The target was cobalt-precorrin-8 methylmutase.

Target sequence: MSYERRPMSIEQKSFEIITQEMGSAIDAFDATLQPVVKRVIHTTADFEYTDLLDFSDDAVQSTFDALKSGCKIYCDTNMIVNGLSKVALGKFSCKPYCLVSDEDVSKEAKERGVTRSIVGMEHAAKDPETKIFLIGNAPTALYTLLEMIKSGDCAKPSLIVAVPVGFVGAAESKEEVLKYDVPYIRVRGRKGGSTVAVAILHGLIYQIFQREGI

Starting nanobody, numbered sequentially along the chain: QVQLQESGGGLVQAGGSLRLSCAASGRTYIIRGMGWFRQAPGKEREFVAAITRRSGSTKYVDSVKGRFTISRDNSKNTVYLEMNSLKPEDTAVYYCGAFALGGLKGIYESIYAYWGQGTQVTVSS

Modelled complex:
């Protein structure tokens, strides 16, 4: 019995091209991180990410433990929520969510005179089931999370994916992560974005979730 | 800016022991790991041992396994290389290095962004 693999063959060919163009540069990365690096390059077509990605040495194991526990995953944009594989997350009973369009968050943000990104993150960080934070857009969301960790207003996350993209505050906010004792994956500088956050989580979860051809 | 200062080198007879230290100063929070390399006269610099900052995971070159132990004290931003059962072929200048990007294997010299001045280890027969 033959099985059609056309979607996987396209992705496999992309990864083969990426591997060939990286040459020995990929060998410098730990084996469990190589799929993450390749998936970010696959998504962006940008080899500069080999120089920009930075991983805490506990990021992989802490993330696998959290995913296997069935945690909630806060995303600072709905684009991240929509980009994540429902099949893979569903296998582990993980729930991605975003609060920036939540009506109660919008009302509180107006009353306090702060952004919805700040208020949404405060609510997410106070939820003990939220263990993974994917930050692809808002430096203020990242700063809010770090401040709450410092003050003890939330539990230590199992992973912060710190990849806000932009010219204002993004690079600085990602450097701030280094001052905290938390598992992280970040992109240095101005690059990042929702699609990079998705690629990072997929590069991890597909190591513990077997995908079929499509 | 990160500065690294090695200490503890010297002359020792074969079979003896030495302990090297490398203290980091400056922006030490950017360090993801530290390692030791050595260079004998007329040879290329070679990897000896490395340790990561957060987990303390270690790597060693095969020729020193069982004889050398790398360790760290994060509160002092210092790594140590305990060298036992020293052989004349261990004679070299030992360099401390630090890398600032995580997820990279500490065995590759090219990932190290900061280097000390080196300390001489001489093992007499």
């Amino acid at each position: 019995m033959s099985y059609e693999r056309r979607p996987m063959s396209i992705e496999q060919k992309s990864f083969e091209i990426i591997t060939q163009e990286m040459g020995s540069a990929i060998d410098a990365f730990d084996a469990t991180l190589q799929p993450v690096v390749k998936r970010v390059i696959h998504t962006t077509a940008d080899f500069e990410y080999t120089d920009l990605l930075d991983f805490s040495d506990d990021a992989v194991q802490s993330t696998f433990d959290a995913l296997k526990s069935g945690c909630k995953i806060y995303c600072d944009t709905n684009m991240i929520v929509n980009g994540l594989s429902k099949v893979a997350l569903g296998k582990f009973s993980c729930k991605p969510y975003c609060l920036v369009s939540d009506e109660d968050v919008s009302k509180e943000a107006k009353e306090r005179g702060v952004t919805r990104s700040i208020v949404g993150m405060e609510h997410a960080a106070k939820d003990p089931e939220t263990k993974i934070f994917l930050i692809g857009n808002a430096p203020t969301a990242l700063y809010t999370l770090l401040e709450m960790i410092k003050s003890g207003d939330c539990a230590k996350p199992s992973l912060i994916v710190a990849v806000p993209v932009g010219f204002v505050g993004a690079a600085e906010s990602k450097e701030e992560v280094l001052k905290y004792d938390v598992p992280y994956i970040r992109v240095r500088g101005r690059k990042g974005g929702s699609t990079v956050a998705v690629a990072i989580l997929h590069g991890l979860i597909y190591q513990i979730f077997q995908r079929e051809g499509i | 800016q990160v500065q690294l200062q090695e200490s503890g080198g010297g002359l020792v007879q074969a079979g003896g022991s030495l302990r090297l230290s490398c203290a980091a100063s400056g922006r030490t929070y950017i360090i993801r790991g530290m390692g030791w390399f050595r260079q004998a006269p007329g040879k290329e610099r070679e990897f000896v041992a490395a340790i990561t900052r957060r987990s303390g995971s270690t790597k060693y070159v095969d020729s020193v396994k069982g004889r050398f132990t790398i360790s760290r004290d994060n509160s002092k931003n210092t790594v140590y290389l305990e060298m036992n059962s020293l052989k004349p072929e261990d004679t070299a200048v030992y360099y401390c290095g630090a890398f600032a990007l995580g997820g990279l294997k500490g065995i590759y010299e090219s990932i190290y962004a900061y280097w000390g001045q080196g300390t001489q280890v001489t093992v007499s027969s």

All structures and binding outcomes described here were computed, and none was checked by experiment.

The first variant changed the binder's isoleucine 30 to glutamate in CDR1 and serine 55 to isoleucine in CDR2. Ile30 had only grazed target Leu178, while Ser55 had hydrogen-bonded to target Asp57 through both backbone and side chain. The modelled interface improved, making this the current lead. Glu30 stayed marginal, whereas Ile55 kept the backbone bond and rested against target Asp57 and Asp58. That added packing may have outweighed the lost hydroxyl bond, although neither replacement was tested alone.

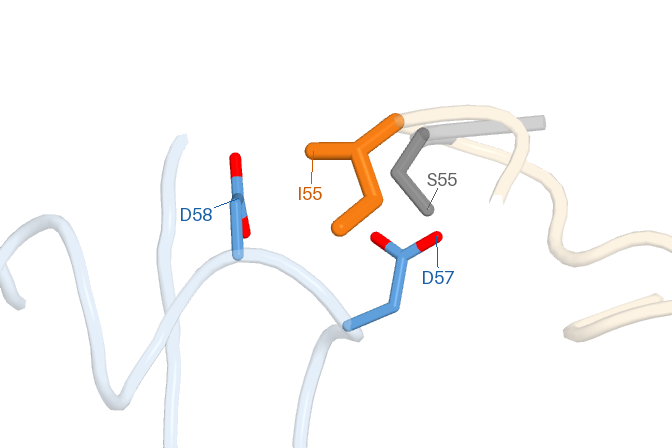
Serine 55 to isoleucine beside target Asp57 and Asp58, with the old side chain in gray, the new one in orange and target residues in blue. Here and below, any dashes link polar atoms that lie close in one sampled model; the text follows the consensus of the predictions, so the two can differ.

The next variant combined threonine 52 to phenylalanine and isoleucine 55 to phenylalanine in CDR2 with leucine 101 to proline in CDR3. Thr52 and Ile55 had both hydrogen-bonded to target Asp57, and Leu101 had lain against target Asp54 and Arg188. Predicted binding was far weaker. The binder could not be placed reliably, so there were no new contacts to read. Two aromatic rings may have crowded Asp57, or proline may have distorted CDR3.

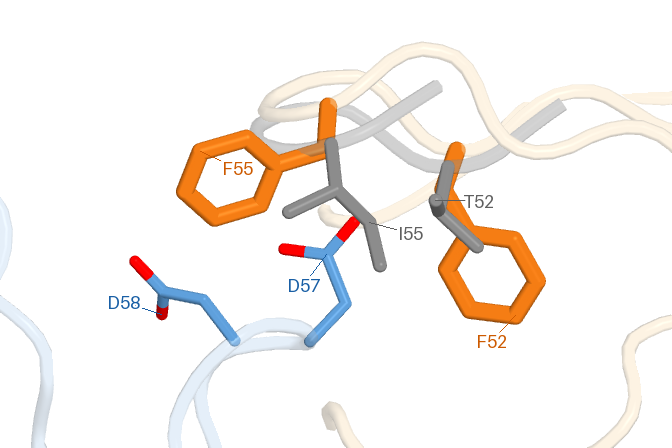
Isoleucine 55 to phenylalanine and threonine 52 to phenylalanine, with target Asp57 and Asp58.

Arginine 53 to leucine in CDR2 was then tried with leucine 101 to isoleucine and lysine 105 to glycine in CDR3. Arg53 had bonded to target Asp57 through its backbone, and Leu101 had touched target Asp54 and Arg188. Lys105 had hydrogen-bonded to the target backbone at Asp27 and Ala28 while lying along Ala28, Phe29 and Asp30. The result was a large predicted loss, with no dependable binding geometry. Glycine would remove that packing and loosen the loop, though the other replacements may have contributed.

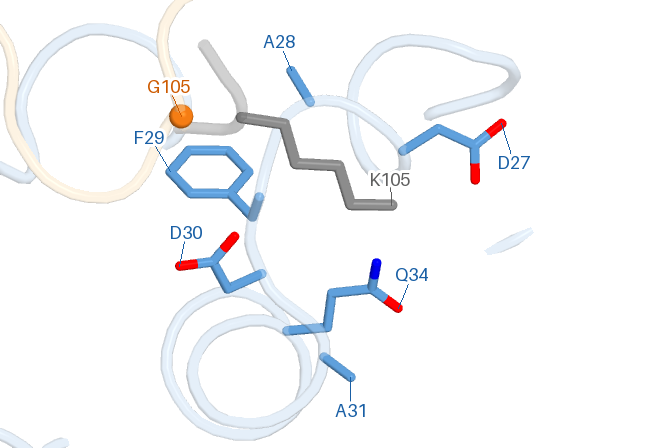
Lysine 105 to glycine, with target Asp27, Ala28, Phe29 and Asp30.

Within CDR2, another variant changed arginine 54 to histidine and isoleucine 55 to tyrosine. Arg54 had formed salt bridges with target Asp58 and Asp181 and touched target Val182, while Ile55 had covered target Asp57 and Asp58. This variant ranked far worse, and its position on the target was uncertain. Histidine, shorter and mostly uncharged, probably could not bridge the aspartates, but its effect could not be separated from the tyrosine's.

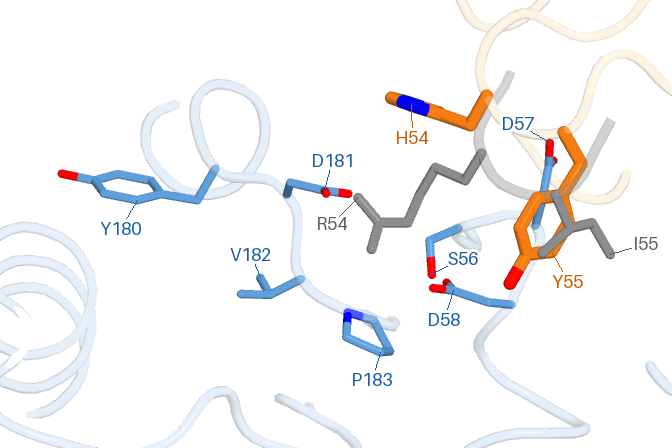
Arginine 54 to histidine and isoleucine 55 to tyrosine, near target Asp57, Asp58, Asp181 and Val182.

Glycine 102 to methionine was tested alone. The backbone of this CDR3 glycine had hydrogen-bonded to Asp54 and to the main chain of Phe55, both in a target strand. The modelled interaction became much weaker, and no trustworthy complex emerged. Such a close approach between backbones probably left no room for a side chain.

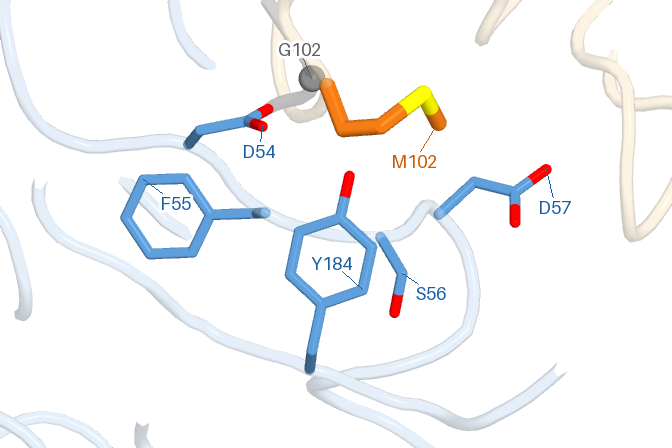
Glycine 102 to methionine, with target Asp54, Phe55, Ser56 and Tyr184.

Tyrosine 29 to tryptophan in CDR1 was paired with arginine 54 to tyrosine. Tyr29 had leaned on Leu178 and Lys179 in a target helix, and Arg54 had paired with target Asp58 and Asp181. The modelled interface deteriorated sharply, leaving the binder without a clear placement. Removing the positive charge between the aspartates was a plausible cause, although the bulkier ring at position 29 could also have mattered.

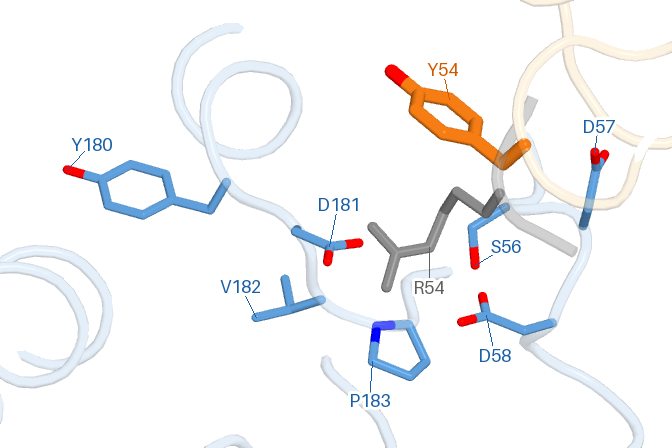
Arginine 54 to tyrosine, with target Asp58, Asp181 and Val182.

The following variant carried arginine 53 to serine and lysine 105 to tyrosine. Arg53 had offered a backbone bond to target Asp57, whereas Lys105 had run along the target from Asp27 to Asp30. Predicted binding weakened greatly. With no reliable structure to inspect, the lysine's broader contacts made its replacement the likelier cause.

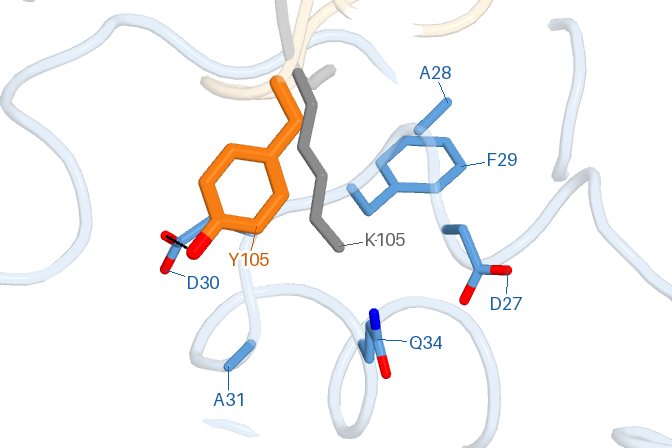
Lysine 105 to tyrosine, with target Asp27 through Ala31 and Gln34.

Lysine 105 to tyrosine was also made by itself, changing only the residue that had bonded to the target backbone at Asp27 and Ala28. It too ranked far worse and gave no credible binding arrangement, so this replacement was sufficient for the predicted loss. A rigid ring presumably could not follow the target surface as the flexible lysine had, and it offered no positive charge to the nearby aspartates.

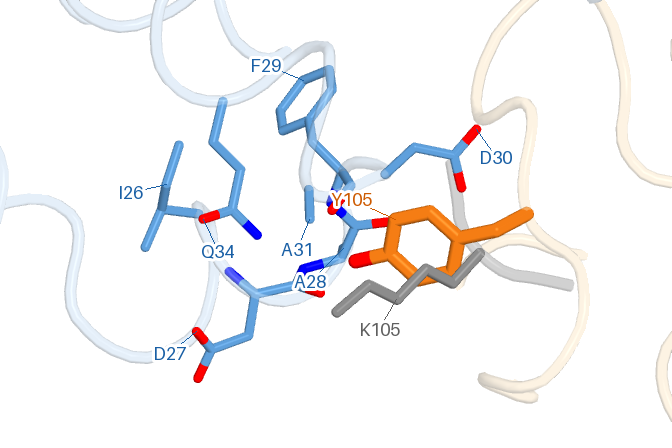
Lysine 105 to tyrosine, laid onto the earlier design's pose, beside target Asp27, Ala28, Phe29 and Asp30.

Next came arginine 53 to tryptophan and serine 57 to asparagine in CDR2, together with leucine 101 to arginine. Arg53 had made its backbone bond to target Asp57, binder Ser57 had lacked a lasting contact, and Leu101 had sat against target Asp54 and Arg188. A predicted gain followed, and all three replacements entered the current lead. Arg101 hydrogen-bonded to the target backbone at Thr50, Asp51 and Leu53, while Trp53 only brushed target Asp57 and binder Asn57 stayed unengaged. Arginine's ability to donate bonds to several carbonyls likely helped despite the like charge of target Arg188, though no variant isolated it.

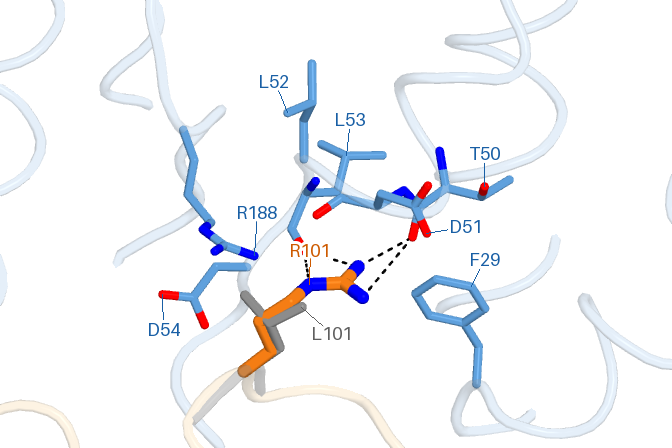
Leucine 101 to arginine, with target Thr50, Asp51, Leu53, Asp54 and Arg188.

Tyrosine 108 to isoleucine altered a CDR3 residue that had rested on target Ala28. Predicted binding was essentially unchanged, and the current lead kept its tyrosine. Ile108 touched the same alanine, suggesting that this small nonpolar contact did not require a ring.

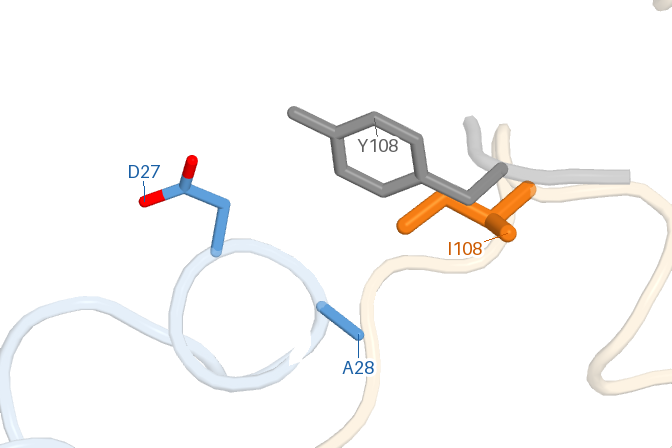
Tyrosine 108 to isoleucine, with target Asp27 and Ala28.

Another variant joined arginine 54 to lysine and glycine 56 to serine in CDR2 with isoleucine 111 to asparagine in CDR3. Arg54 had bridged target Asp58 and Asp181, Gly56 had skimmed target Asp57, and Ile111 had made no consistent contact. The modelled interaction got weaker. Lys54 preserved both salt bridges but lost the packing against target Asp181 and Val182, while binder Ser56 and Asn111 made little or no contact. Arginine's broad, flat tip may therefore have mattered beyond its charge, though the other replacements could share the blame.

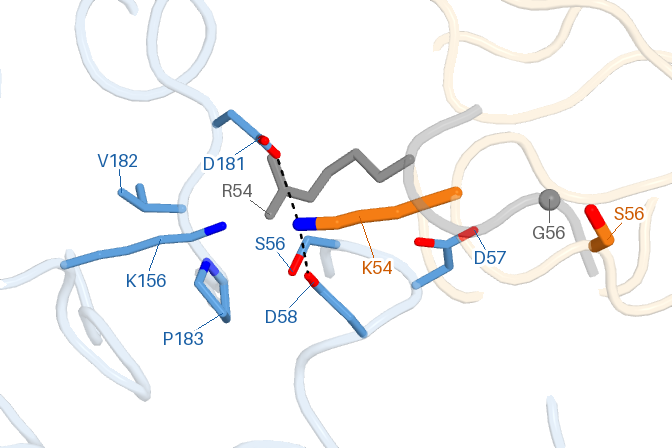
Arginine 54 to lysine and glycine 56 to serine, with target Asp57, Asp58, Asp181 and Val182.

Arginine 32 to lysine in CDR1 was combined with isoleucine 55 to methionine and glycine 102 to proline. Arg32 had hydrogen-bonded to target Tyr184, Ile55 had contacted target Asp57 and Asp58, and Gly102 had bonded to target Asp54 and Phe55. The predicted loss was large. Lys32 kept its bond and added a salt bridge to target Asp54, and Met55 additionally reached target Gln61. Pro102 pressed against target Phe29 and Phe55 but made neither of glycine's bonds. Proline lacks a backbone amide hydrogen, which made it the most likely cause.

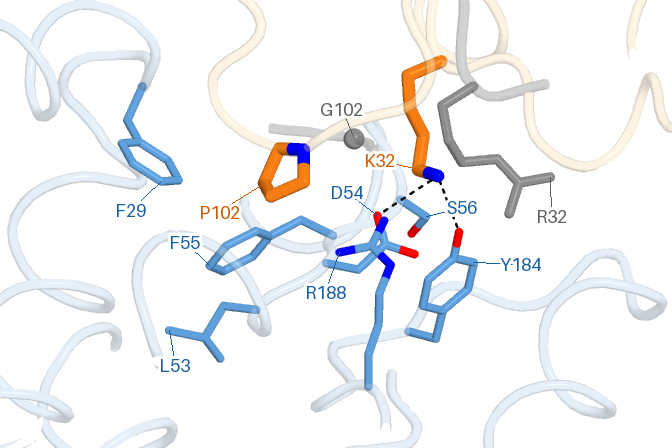
Arginine 32 to lysine and glycine 102 to proline, with target Phe29, Asp54, Phe55 and Tyr184.

A single replacement, leucine 104 to tryptophan, changed the CDR3 side chain lying on target Ala28 and Phe29. The modelled interface deteriorated greatly. Trp104 touched the same residues, but binder Arg101 lost its bond to the backbone of target Leu53. The larger ring may have displaced the loop, although these modest contact changes did not fully explain the size of the loss.

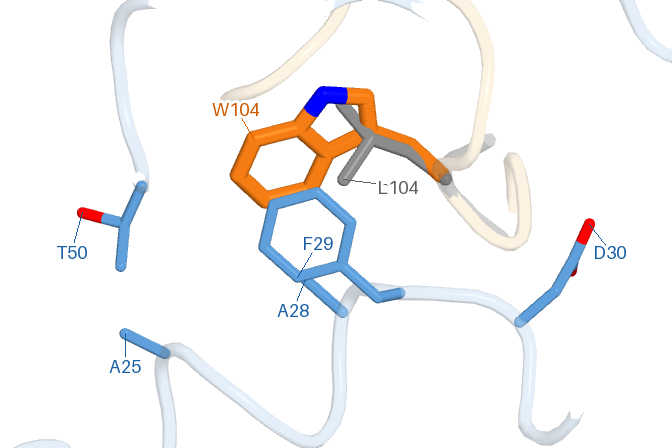
Leucine 104 to tryptophan, with target Ala28, Phe29 and Thr50.

Glycine 106 to leucine added a side chain at a CDR3 position that had no persistent contact with the target. Predicted binding was stronger, and this variant became the current lead. Leu106 did not engage the target either, but binder Arg101 gained packing on target Leu53 and Asp54, while binder Lys105 lost its contact with target Asp30. The benefit was probably indirect, perhaps from restricting a flexible loop.

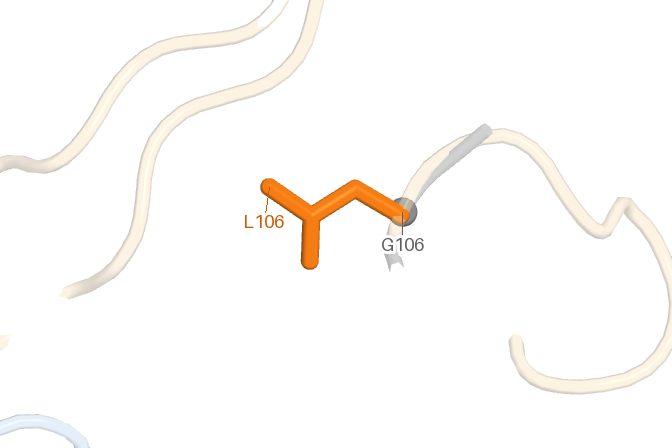
Glycine 106 to leucine, with no target residue near enough to be drawn.

Glycine 102 to aspartate then changed the residue whose backbone had bonded to target Asp54 and Phe55. The variant ranked far worse than the current lead. Asp102 lost both bonds and instead met target Ser56 and Asp57, bonding to the latter's backbone while sitting near its negative charge. Binder Arg54 also lost its backbone bond to Asp57. Repulsion may have contributed, but the methionine and proline variants pointed to a more general need for glycine here.

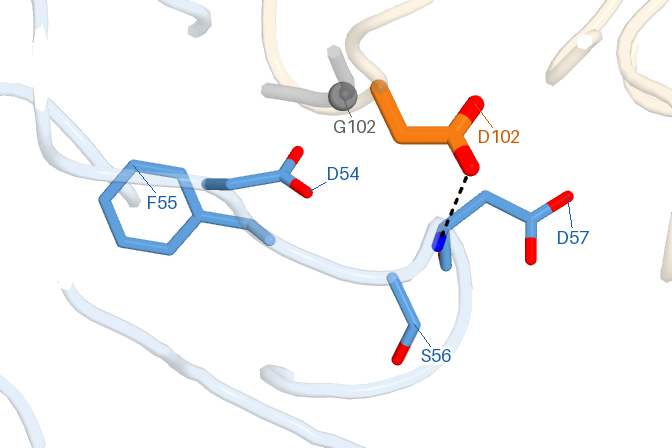
Glycine 102 to aspartate, with target Asp54, Phe55, Ser56 and Asp57.

Tyrosine 29 to histidine was tried alongside leucine 104 to tyrosine. Tyr29 had touched target Lys179, and Leu104 had covered target Ala28 and Phe29. The modelled interaction got far weaker. His29 contacted target Leu178 and Lys179, and Tyr104 kept leucine's contacts while bonding to the backbone of target Thr50. Binder Arg101, however, lost its bonds to target Thr50 and Leu53. As with tryptophan, a large ring at position 104 seemed to disturb Arg101, though a contribution from His29 could not be excluded.

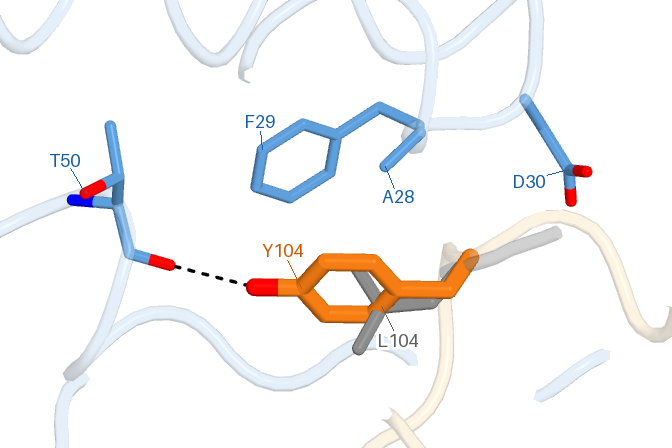
Leucine 104 to tyrosine, with target Ala28, Phe29, Asp30 and Thr50.

The best design overall was the variant that introduced Leu106, which also carried Glu30, Trp53, Ile55, Asn57 and Arg101 from earlier replacements. It ranked far better than the starting nanobody, and its interface was predicted with confidence.

Final sequence: QVQLQESGGGLVQAGGSLRLSCAASGRTYEIRGMGWFRQAPGKEREFVAAITWRIGNTKYVDSVKGRFTISRDNSKNTVYLEMNSLKPEDTAVYYCGAFARGGLKLIYESIYAYWGQGTQVTVSS

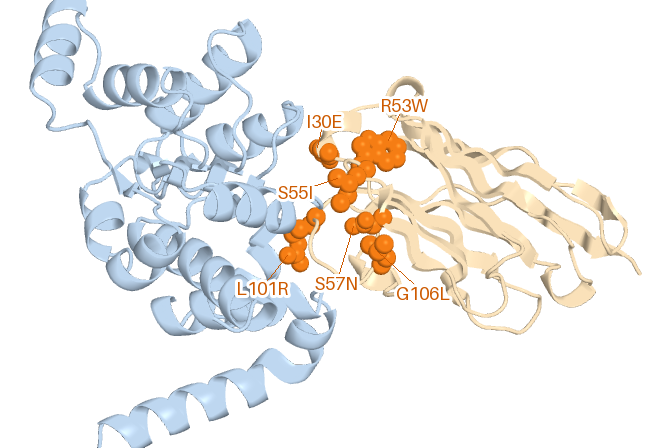
The whole final complex, with the target in pale blue, the binder in pale orange and side chains that differ from the start as orange spheres.

Against this acidic surface, the predictions favored long, positively charged side chains and a CDR3 that fitted closely to the target backbone. The preferred loop had Arg101 donating bonds to the backbone of target Thr50 and Leu53, Gly102 against target Asp54 and Phe55, and Gly103, which was never varied, bonded to target Asp30. It continued with a moderately sized aliphatic Leu104 on target Ala28 and Phe29 and a flexible Lys105 reaching target Asp27. Leucine was preferred to glycine at position 106, and position 108 accepted either tyrosine or isoleucine.

In CDR2, the predictions favored Arg54 between target Asp58 and Asp181, with the small, polar Thr52 and aliphatic Ile55 at target Asp57. In CDR1, Tyr29 packed against target Lys179 and Arg32 bonded to target Tyr184. These positions were changed only in combination, so their individual requirements were less certain. The replacements to avoid were those that put a side chain at 102 or a large ring at 104 or 105, and probably any that removed Arg54. New contacts did not bring a predicted gain when the hydrogen bonds of binder residues 101 and 102 were lost along the way.